The surface covered by this antibody Fv was a largely hydrophobic loop and the helical stretches around it, on a tautomerase cis-CaaD-like domain-containing protein from Agaricales. Every structure and outcome described here was predicted by computer, and none rests on a binding measurement.

Target sequence: MPFHRWYCSPNLYTKEEKQAIATAITGIYSFLPPFYVIVNFIEVDKDSCFVGGESSDNFLRVDVQHLANTMQTVEEKREFMKAYEKVLEPFTKGKGINWEVGVSLEDVSRTVYIHAIDF

Starting Fv: VH: EVQLVQSGAEVKKPGSSVKVSCKASGYTFTEGLIHWVRQAPGQGLEWIGEISPEDDYTNYNQKFKDRATLTVDKSTSTAYMELSSLRSEDTAVYYCARKWFDYSSGLFKAIWGQGTLVTVSS VL: DIQMTQSPSSVSASVGDRVTITCKASQGISYNLAWYQQKPGKSPKLLIYAVFGKQSGVPSRFSDSGSGTDFTLTISSLQPEDFATYFCQQVYSTLYTFGGGTKVEIK

Predicted complex (target, then binder):
């Protein structure tokens, strides 16, 4: 399940922009059930965010967690990340925000999830 | 090779039901979504709904929500679309399609069944 | 629902012509648009998913452009095998609405 954590400065995005971002990200994963795609916005105050050792109030970092499904090569990983860059450009580079997205893979043998619909 | 093979053409009376099958082969059936789409004669494409075989997730076009039922049988790798309370306007070719992401090519992919003609006439 | 308005509904063209098909969404859909080709009596075939690009084996004469609400499919030099009906589909929301189609006919 693609789990997105958007670590950002307070008020960087309006409620409407957050909704648009979440919907656009869900579209990248249109080959999955939509409830697989989770986007959390996590606001980090200036007093808790440091870039290069300096306090920052213009901050965006995106972490994406994938389970059990791996891109095998550097090229496969790079091609998928181009979709993020392309789709999210209006909310990031188009707004003059320098940003980074990373994808991590969870080891399936160390994860457990229960599908809520079956209960 | 990925294949979706659909059941044969059907002729139905108004008010009855039809159940179209879509047998999948050449891939792990629980991986990806199965979509259902119809096309009335000489008309465009209309999305009916989608199902995830892994978890029985379904999502329906609101137009069909009260009449369409999507199911799967994992043991036979077969998806089903049932449409009830048939009308003449339901005369169409019904397609199943698999959509997935191919990580090796970096491409979104789709494969379609051959289609099933359902004719509703009195 | 996101409506997809496709134009023209048909075009009559000769081999070698440049053909442009447009698709307009009723709201912004980013790059979440797919293009399909359907030949008479056949199932639709995915040509392009704008987020990820052209499918394997799709000739270089096919290209797409646009984002947001306005999208185009261009065939730079029409070939005999390109006479078909072309559809767009939005894949932004879970309702996956299709455009009305564009029939490309031989002149």
């Amino acid at each position: 399940m693609p789990f997105h954590r958007w670590y950002c400065s307070p008020n960087l995005y309006t409620k409407e922009e957050k909704q648009a971002i979440a919907t656009a990200i869900t579209g990248i994963y249109s080959f999955l059930p939509p409830f697989y795609v989770i986007v959390n916005f996590i606001e980090v105050d200036k007093d808790s965010c440091f870039v290069g050792g300096e306090s920052s109030d213009n901050f965006l970092r995106v972490d994406v967690q994938h389970l059990a499904n791996t891109m095998q090569t550097v090229e496969e990983k790079r091609e998928f990340m181009k979709a993020y860059e392309k789709v999210l450009e209006p909310f990031t580079k188009g707004k003059g925000i320098n940003w980074e997205v990373g994808v991590s893979l969870e080891d399936v043998s160390r994860t457990v999830y229960i599908h809520a619909i079956d209960f | 090779e990925v294949q979706l093979v659909q059941s044969g053409a059907e002729v139905k009376k108004p008010g009855s039901s039809v159940k179209v099958s879509c047998k999948a082969s050449g891939y792990t059936f629980t991986e990806g979504l199965i979509h259902w789409v119809r096309q009335a004669p000489g008309q465009g494409l209309e999305w009916i709904g989608e199902i995830s075989p892994e978890d029985d997730y379904t999502n329906y076009n609101q137009k069909f929500k009260d009449r369409a039922t999507l199911t799967v049988d994992k043991s036979t790798s077969t998806a089903y679309m049932e449409l009830s309370s048939l009308r003449s306007e339901d005369t169409a070719v019904y397609y199943c399609a698999r959509k997935w992401f191919d990580y090796s090519s970096g491409l979104f992919k789709a494969i379609w069944g051959q289609g099933t003609l359902v004719t509703v006439s009195s | 629902d996101i409506q997809m308005t496709q134009s023209p509904s048909s075009v009559s063209a000769s081999v070698g012509d440049r053909v442009t098909i447009t698709c307009k969404a009723s709201q912004g859909i980013s790059y979440n648009l797919a293009w399909y080709q359907q030949k008479p009596g056949k199932s639709p075939k995915l040509l392009i998913y704008a987020v990820f690009g052209k499918q394997s084996g799709v000739p270089s004469r096919f290209s797409d452009s646009g984002s947001g609400t306005d999208f185009t499919l261009t065939i730079s030099s029409l070939q005999p095998e390109d006479f078909a009906t072309y559809f767009c589909q939005q894949v932004y929301s879970t309702l996956y609405t299709f455009g009305g189609g564009t029939k490309v006919e031989i002149k």

Binder residues are marked HC (heavy chain) or LC (light chain) and numbered sequentially along each chain, not by an antibody scheme. At the start, HC L33, F101 and F108 gathered around target F31, HC Y57 lay against target P33, P34 and F35, and HC D55 hydrogen-bonded to target Y36. The LC mostly covered the target helices bearing T23 to G27 and F80 to V87. Each design was built on, and compared with, the best one so far, called the parent.

The first design combined Y to L at HC position 57, S to F at LC position 30 and F to K at LC position 52, and scored far below the parent. It could not be placed reliably on the target, so its contacts were unknown. Removing two interface rings, including the one against target F80 and A83, was a plausible cause.

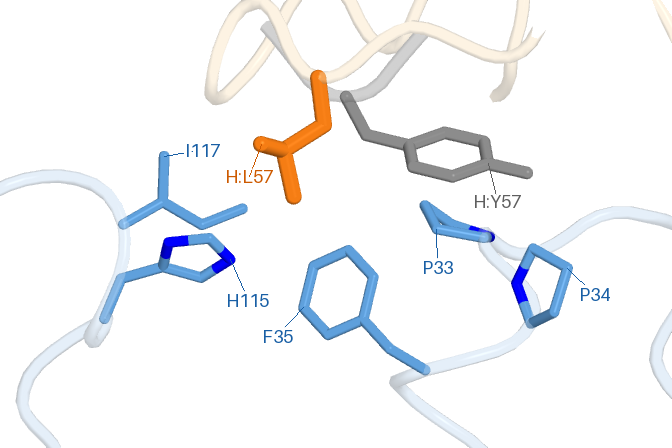
Y to L at HC position 57, overlaid on the parent's pose near target P33, P34 and F35, with the old side chain gray, the new one orange and target residues blue. Dashes in these pictures mark polar contacts in a single prediction; the discussion ignores those that don't recur across predictions.

G to R at HC position 32, G to E at HC position 106 and Y to R at LC position 31 also scored far below the parent, again without a trustworthy pose. LC Y31 had rested on target K86 and V87, where arginine might meet charge repulsion. Replacing the glycines could also have strained the HC loops.

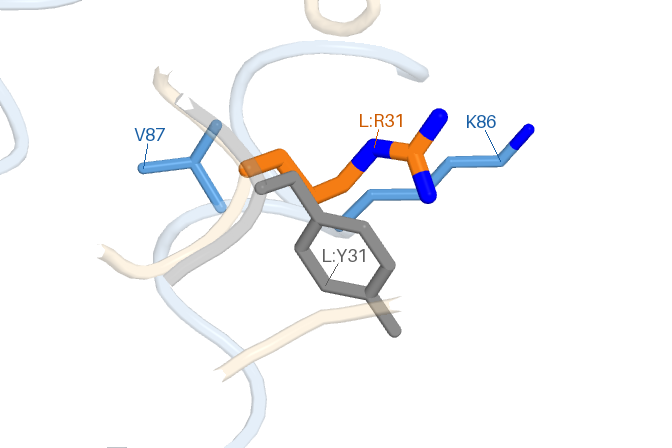
Y to R at LC position 31, beside target K86 and V87.

With F to A at HC position 101, N to L at LC position 32 and Y to R at LC position 96, the design scored above the parent. The alanine kept target F31 but gave up F80. The leucine covered target A24 as well as G27, small residues that leave room for a nonpolar partner. The arginine hydrogen-bonded to the backbone of target S30, where tyrosine had made no lasting contact. All three were carried forward, their separate contributions unknown.

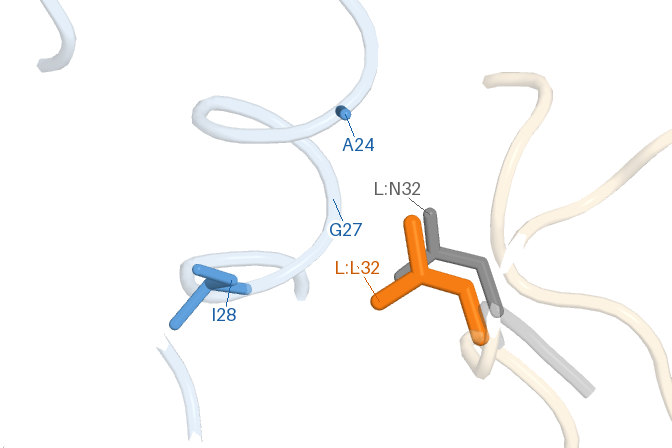
N to L at LC position 32, with target A24, G27 and I28.

Next came F to M at HC position 108, Y to V at LC position 31 and F to A at LC position 52, which scored below the new parent. The valine reached target V87 in addition to K86, but the methionine lost target F31 and the alanine lost target F80 and A83. The missing aromatic packing probably outweighed the gains.

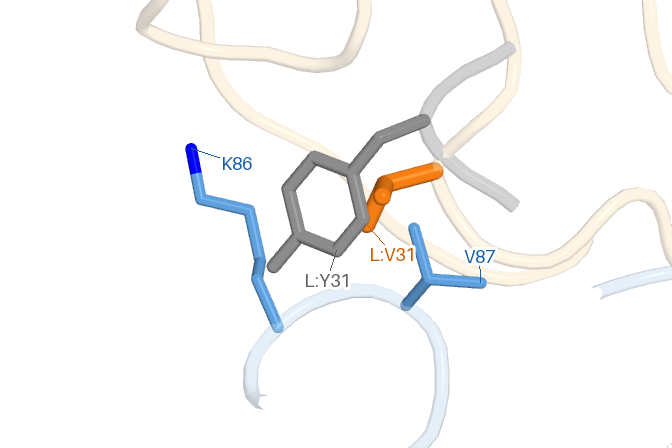
Y to V at LC position 31, next to target K86 and V87.

Pairing W to F at HC position 100 with Y to N at LC position 92 gave a score below the parent's. Either HC ring only grazed target F31. The short, polar asparagine largely let go of target T23, and LC F52 slipped off target F80, losses that new contacts with target V87 apparently did not repay.

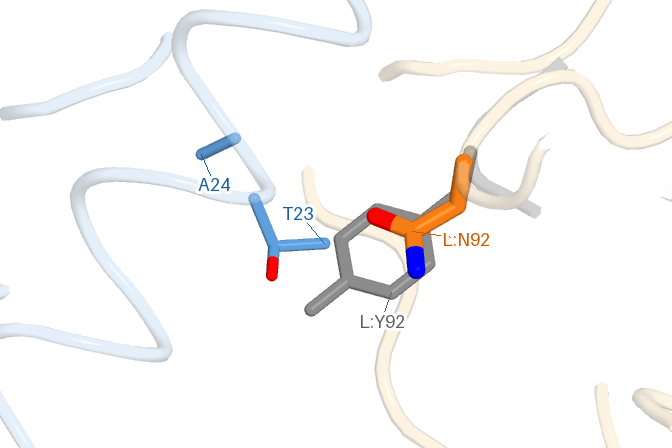
Y to N at LC position 92, near target T23 and A24.

A design carrying F to M at HC position 108, S to Q at LC position 30 and Y to I at LC position 49 scored below the parent. This time methionine held target F31, and glutamine added packing on target A24 and V87. Isoleucine, however, has no hydroxyl, and the framework tyrosine's hydrogen bonds to target S30 and the G27 backbone vanished, which may have been the main cost.

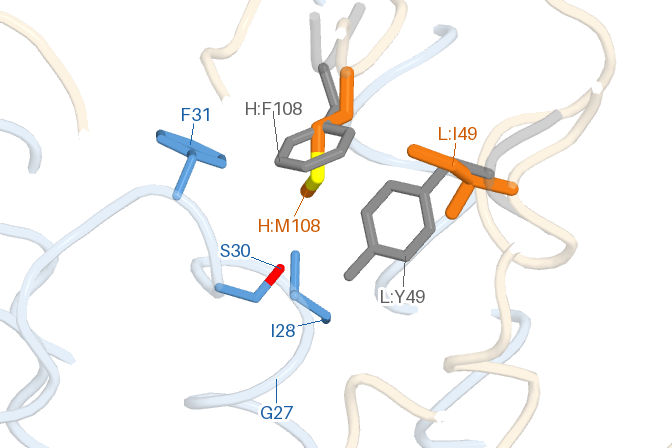
F to M at HC position 108 and Y to I at LC position 49, with target G27, S30 and F31.

Three HC mutations, L to M at position 33, D to P at position 102 and Y to W at position 103, together scored above the parent and were kept. Methionine covered target F31, L32 and P33 as leucine had. Where tyrosine had met target T70, M71 and F80, the broader tryptophan met Y29, F31, H66, Q72 and F80, a more aromatic setting that probably suited it. Proline made no stable contact but may have stiffened the loop. HC S105 also gained a backbone hydrogen bond to target E76, while LC F52 left target F80.

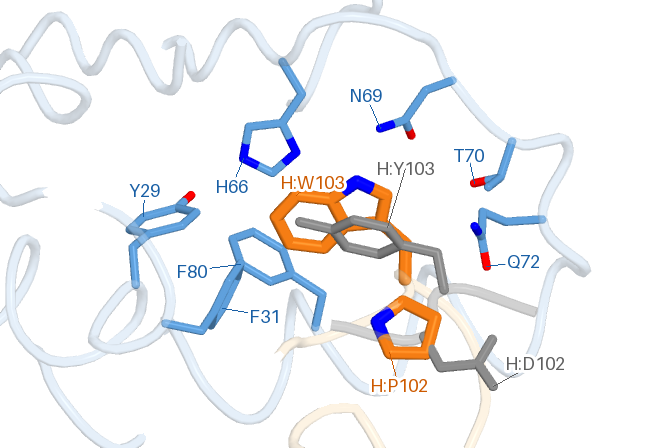
Y to W at HC position 103 and D to P at HC position 102, among target Y29, F31, H66, Q72 and F80.

In the LC, A to Q at position 50 and Y to R at position 92 scored below the parent. Glutamine preserved the backbone hydrogen bond to target K86, whereas arginine retained target T23 but lost A24. A flat ring may fit that helix face better than a flexible, charged chain.

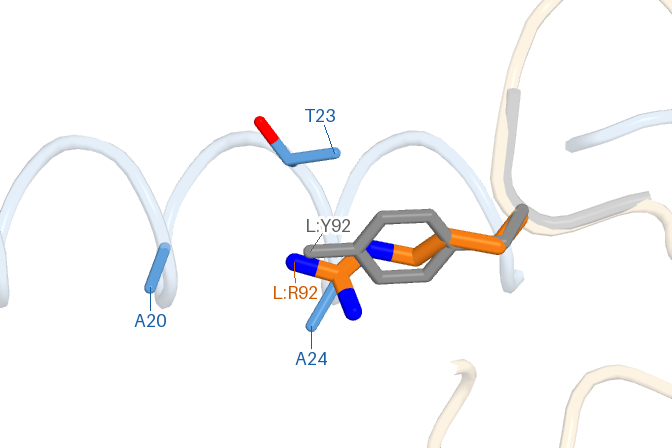
Y to R at LC position 92, facing target A20, T23 and A24.

Combining A to F at position 101, W to Y at position 103 and L to Q at position 107, all in the HC, scored about level with the parent, which stayed in place. Phenylalanine regained target F80, tyrosine traded target Y29 and Q72 for T70 and M71, and glutamine remained clear of the target. The HC S105 bond to target E76 disappeared, so gains and losses seemed to cancel.

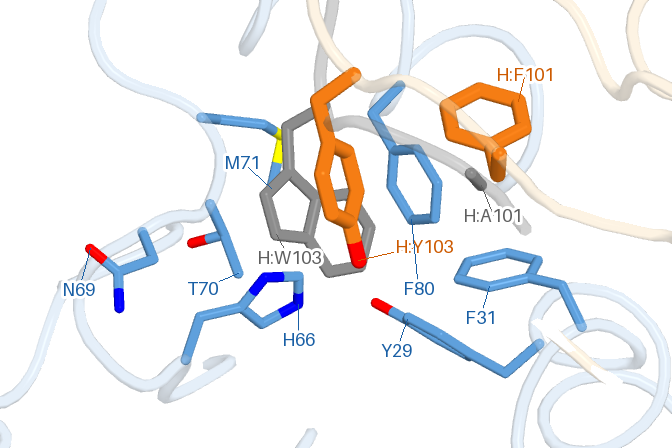
W to Y at HC position 103 and A to F at HC position 101, with target Y29, F31, T70, M71 and F80.

S to K at HC position 52, joined by Y to R at LC position 92, scored far below the parent. Serine had skimmed target P33 and Y36, and lysine pressed against P33. The arginine again lost target A24, as did LC L32. These modest changes did not explain so large a drop, though placing a charge against the hydrophobic loop may have been costly.

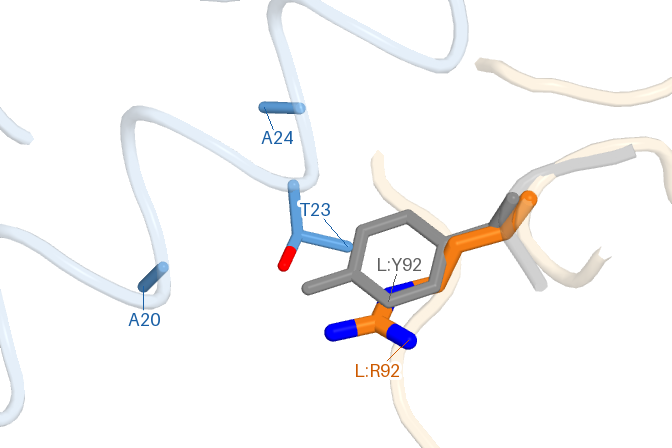
Y to R at LC position 92, alongside target A20, T23 and A24.

The design with M to L at HC position 33, W to Y at HC position 103 and V to N at LC position 91 scored roughly even with the parent and was not adopted. Tyrosine packed only against target T70, and asparagine loosened the contact with target S30. A new backbone-to-backbone hydrogen bond between HC L33 and target F31, and the return of LC F52 to target F80, may have compensated.

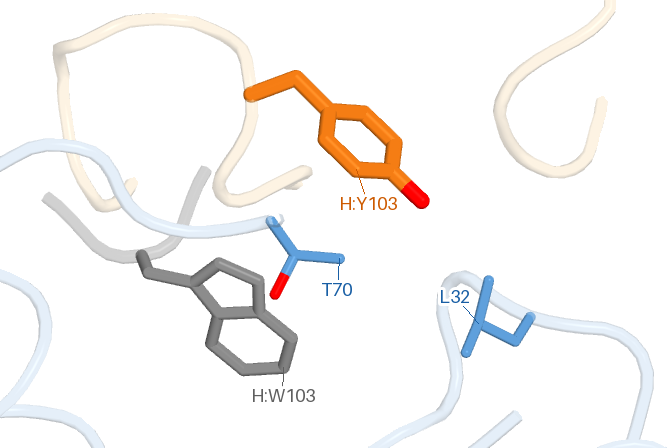
W to Y at HC position 103, with the parent overlaid on the new pose near target L32 and T70.

W to H at HC position 103, L to M at HC position 107 and F to P at LC position 52 put the score below the parent's. Histidine hydrogen-bonded to target E76 and methionine reached target E79. Yet histidine abandoned target Y29, F31 and F80, and proline lost target A83, suggesting that the new contacts were a poor exchange for hydrophobic packing.

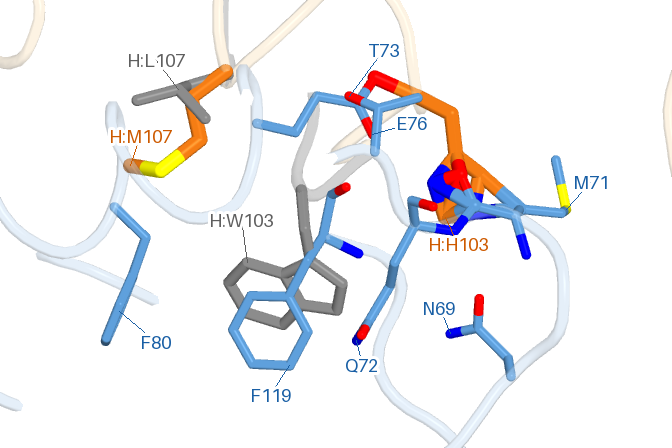
W to H at HC position 103 and L to M at HC position 107, with the parent overlaid on the new pose near target M71, Q72, E76 and F80.

Three LC mutations, Y to F at position 31, Y to R at position 49 and Y to F at position 92, scored about the same as the parent, which was retained. The phenylalanines kept target K86 and T23, respectively, but shed V87 and A24. Arginine exchanged a hydrogen bond to the target G27 backbone for a salt bridge with target E79. Unlike the earlier isoleucine, it offered a polar replacement, perhaps helping to balance the losses.

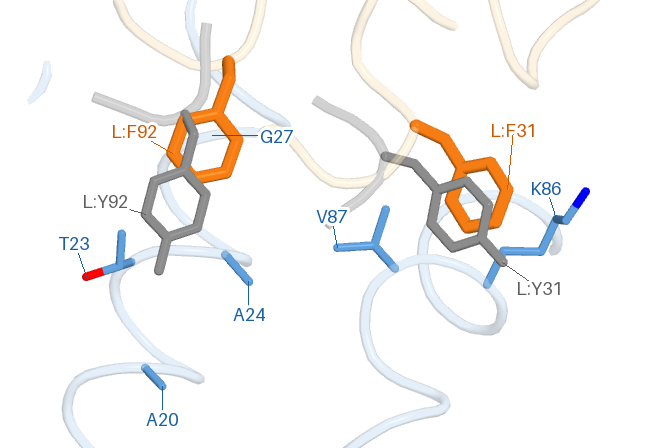
Y to F at LC positions 92 and 31, with target T23, A24, K86 and V87.

When L to Y at HC position 107 accompanied L to Q at LC position 32 and V to I at LC position 51, the design scored below the parent. Tyrosine found no stable partner, and isoleucine matched valine's contacts with target A83 and V87. Glutamine hydrogen-bonded to the target A24 backbone but gave up leucine's packing on A24 and I28, consistent with that patch preferring a nonpolar side chain.

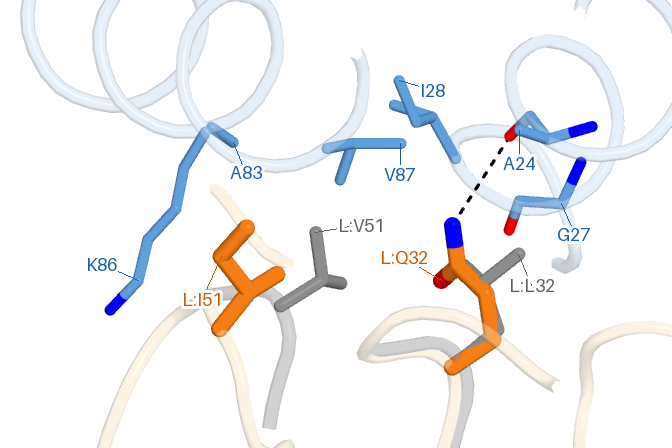
L to Q at LC position 32 and V to I at LC position 51, with target A24, I28, A83 and V87.

In the HC, Y to M at position 57 with A to F at position 101 scored far below the parent. Methionine touched target F35 and H115 but lost P33 and P34, and prolines generally stack well against aromatic rings. Phenylalanine regained target F80, while HC W103 lost target Y29. Since HC F101 had been tolerated earlier, the missing tyrosine was the likelier cause, although crowding between HC F101 and W103 could not be excluded.

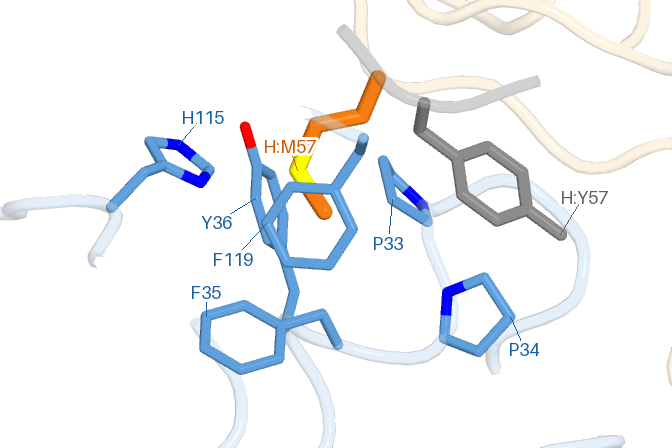
Y to M at HC position 57, near target P33, P34, F35 and H115.

V to A at LC position 51 and V to Y at LC position 91 scored above the parent, and both were kept. Alanine only brushed target A83 and V87, where valine had packed, but tyrosine extended from target S30 to G27, whose lack of a side chain lets a ring lie close. HC A101 also reached target T70, and HC S105 added a hydrogen bond and packing with target E76. Neither mutation was tested alone.

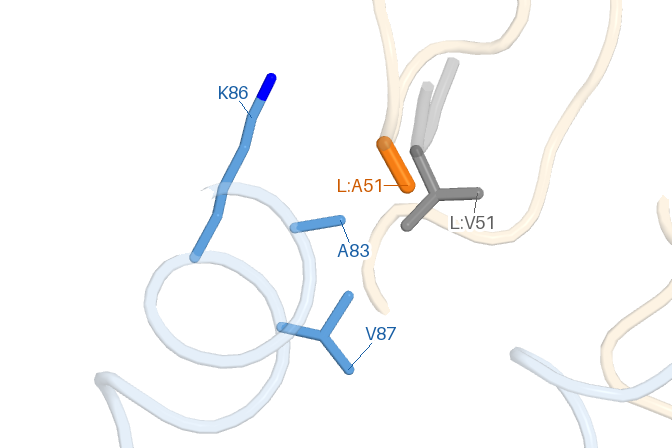
V to A at LC position 51, beside target A83, K86 and V87.

That design was the best overall and scored far above the starting Fv in the predictions. It carried HC M33, A101, P102 and W103, and LC L32, A51, Y91 and R96.

Final Fv: VH: EVQLVQSGAEVKKPGSSVKVSCKASGYTFTEGMIHWVRQAPGQGLEWIGEISPEDDYTNYNQKFKDRATLTVDKSTSTAYMELSSLRSEDTAVYYCARKWAPWSSGLFKAIWGQGTLVTVSS VL: DIQMTQSPSSVSASVGDRVTITCKASQGISYLLAWYQQKPGKSPKLLIYAAFGKQSGVPSRFSDSGSGTDFTLTISSLQPEDFATYFCQQYYSTLRTFGGGTKVEIK

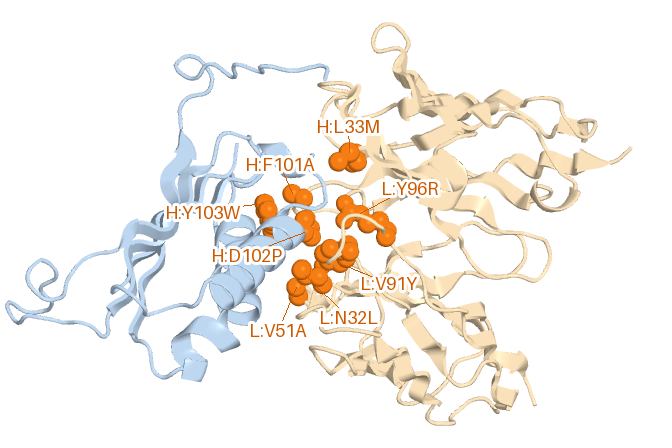
The whole final complex, with the target pale blue, the binder pale orange and side chains that differ from the start as orange spheres.

The predictions favored a binder that enclosed target F31 in nonpolar side chains, supplied here by HC M33 and HC W100 through W103. Tryptophan at HC position 103 linked target Y29, F31 and F80 and hydrogen-bonded to T70, although some designs with tyrosine there scored level. The predictions also favored an aromatic ring at HC position 57 over target P33 to F35, with a small residue at HC position 52. Along the helices, the preferred LC had leucine at position 32 and rings at positions 31, 52, 91 and 92. Hydrogen bonds surrounded this packing: HC D55 to target Y36, HC S105 to target E76, LC R96 to the target S30 backbone, and the LC A50 backbone to target K86.

Because mutations came in groups, what to avoid remained an inference. Designs fared worse when they removed the ring at HC position 57 or 108 or at LC position 31, 52 or 92, put lysine at HC position 52, made LC position 32 polar, or left LC position 49 without a polar group. Extra hydrogen bonds were no guarantee of better predicted binding, and the designs that advanced gained them while also extending their packing.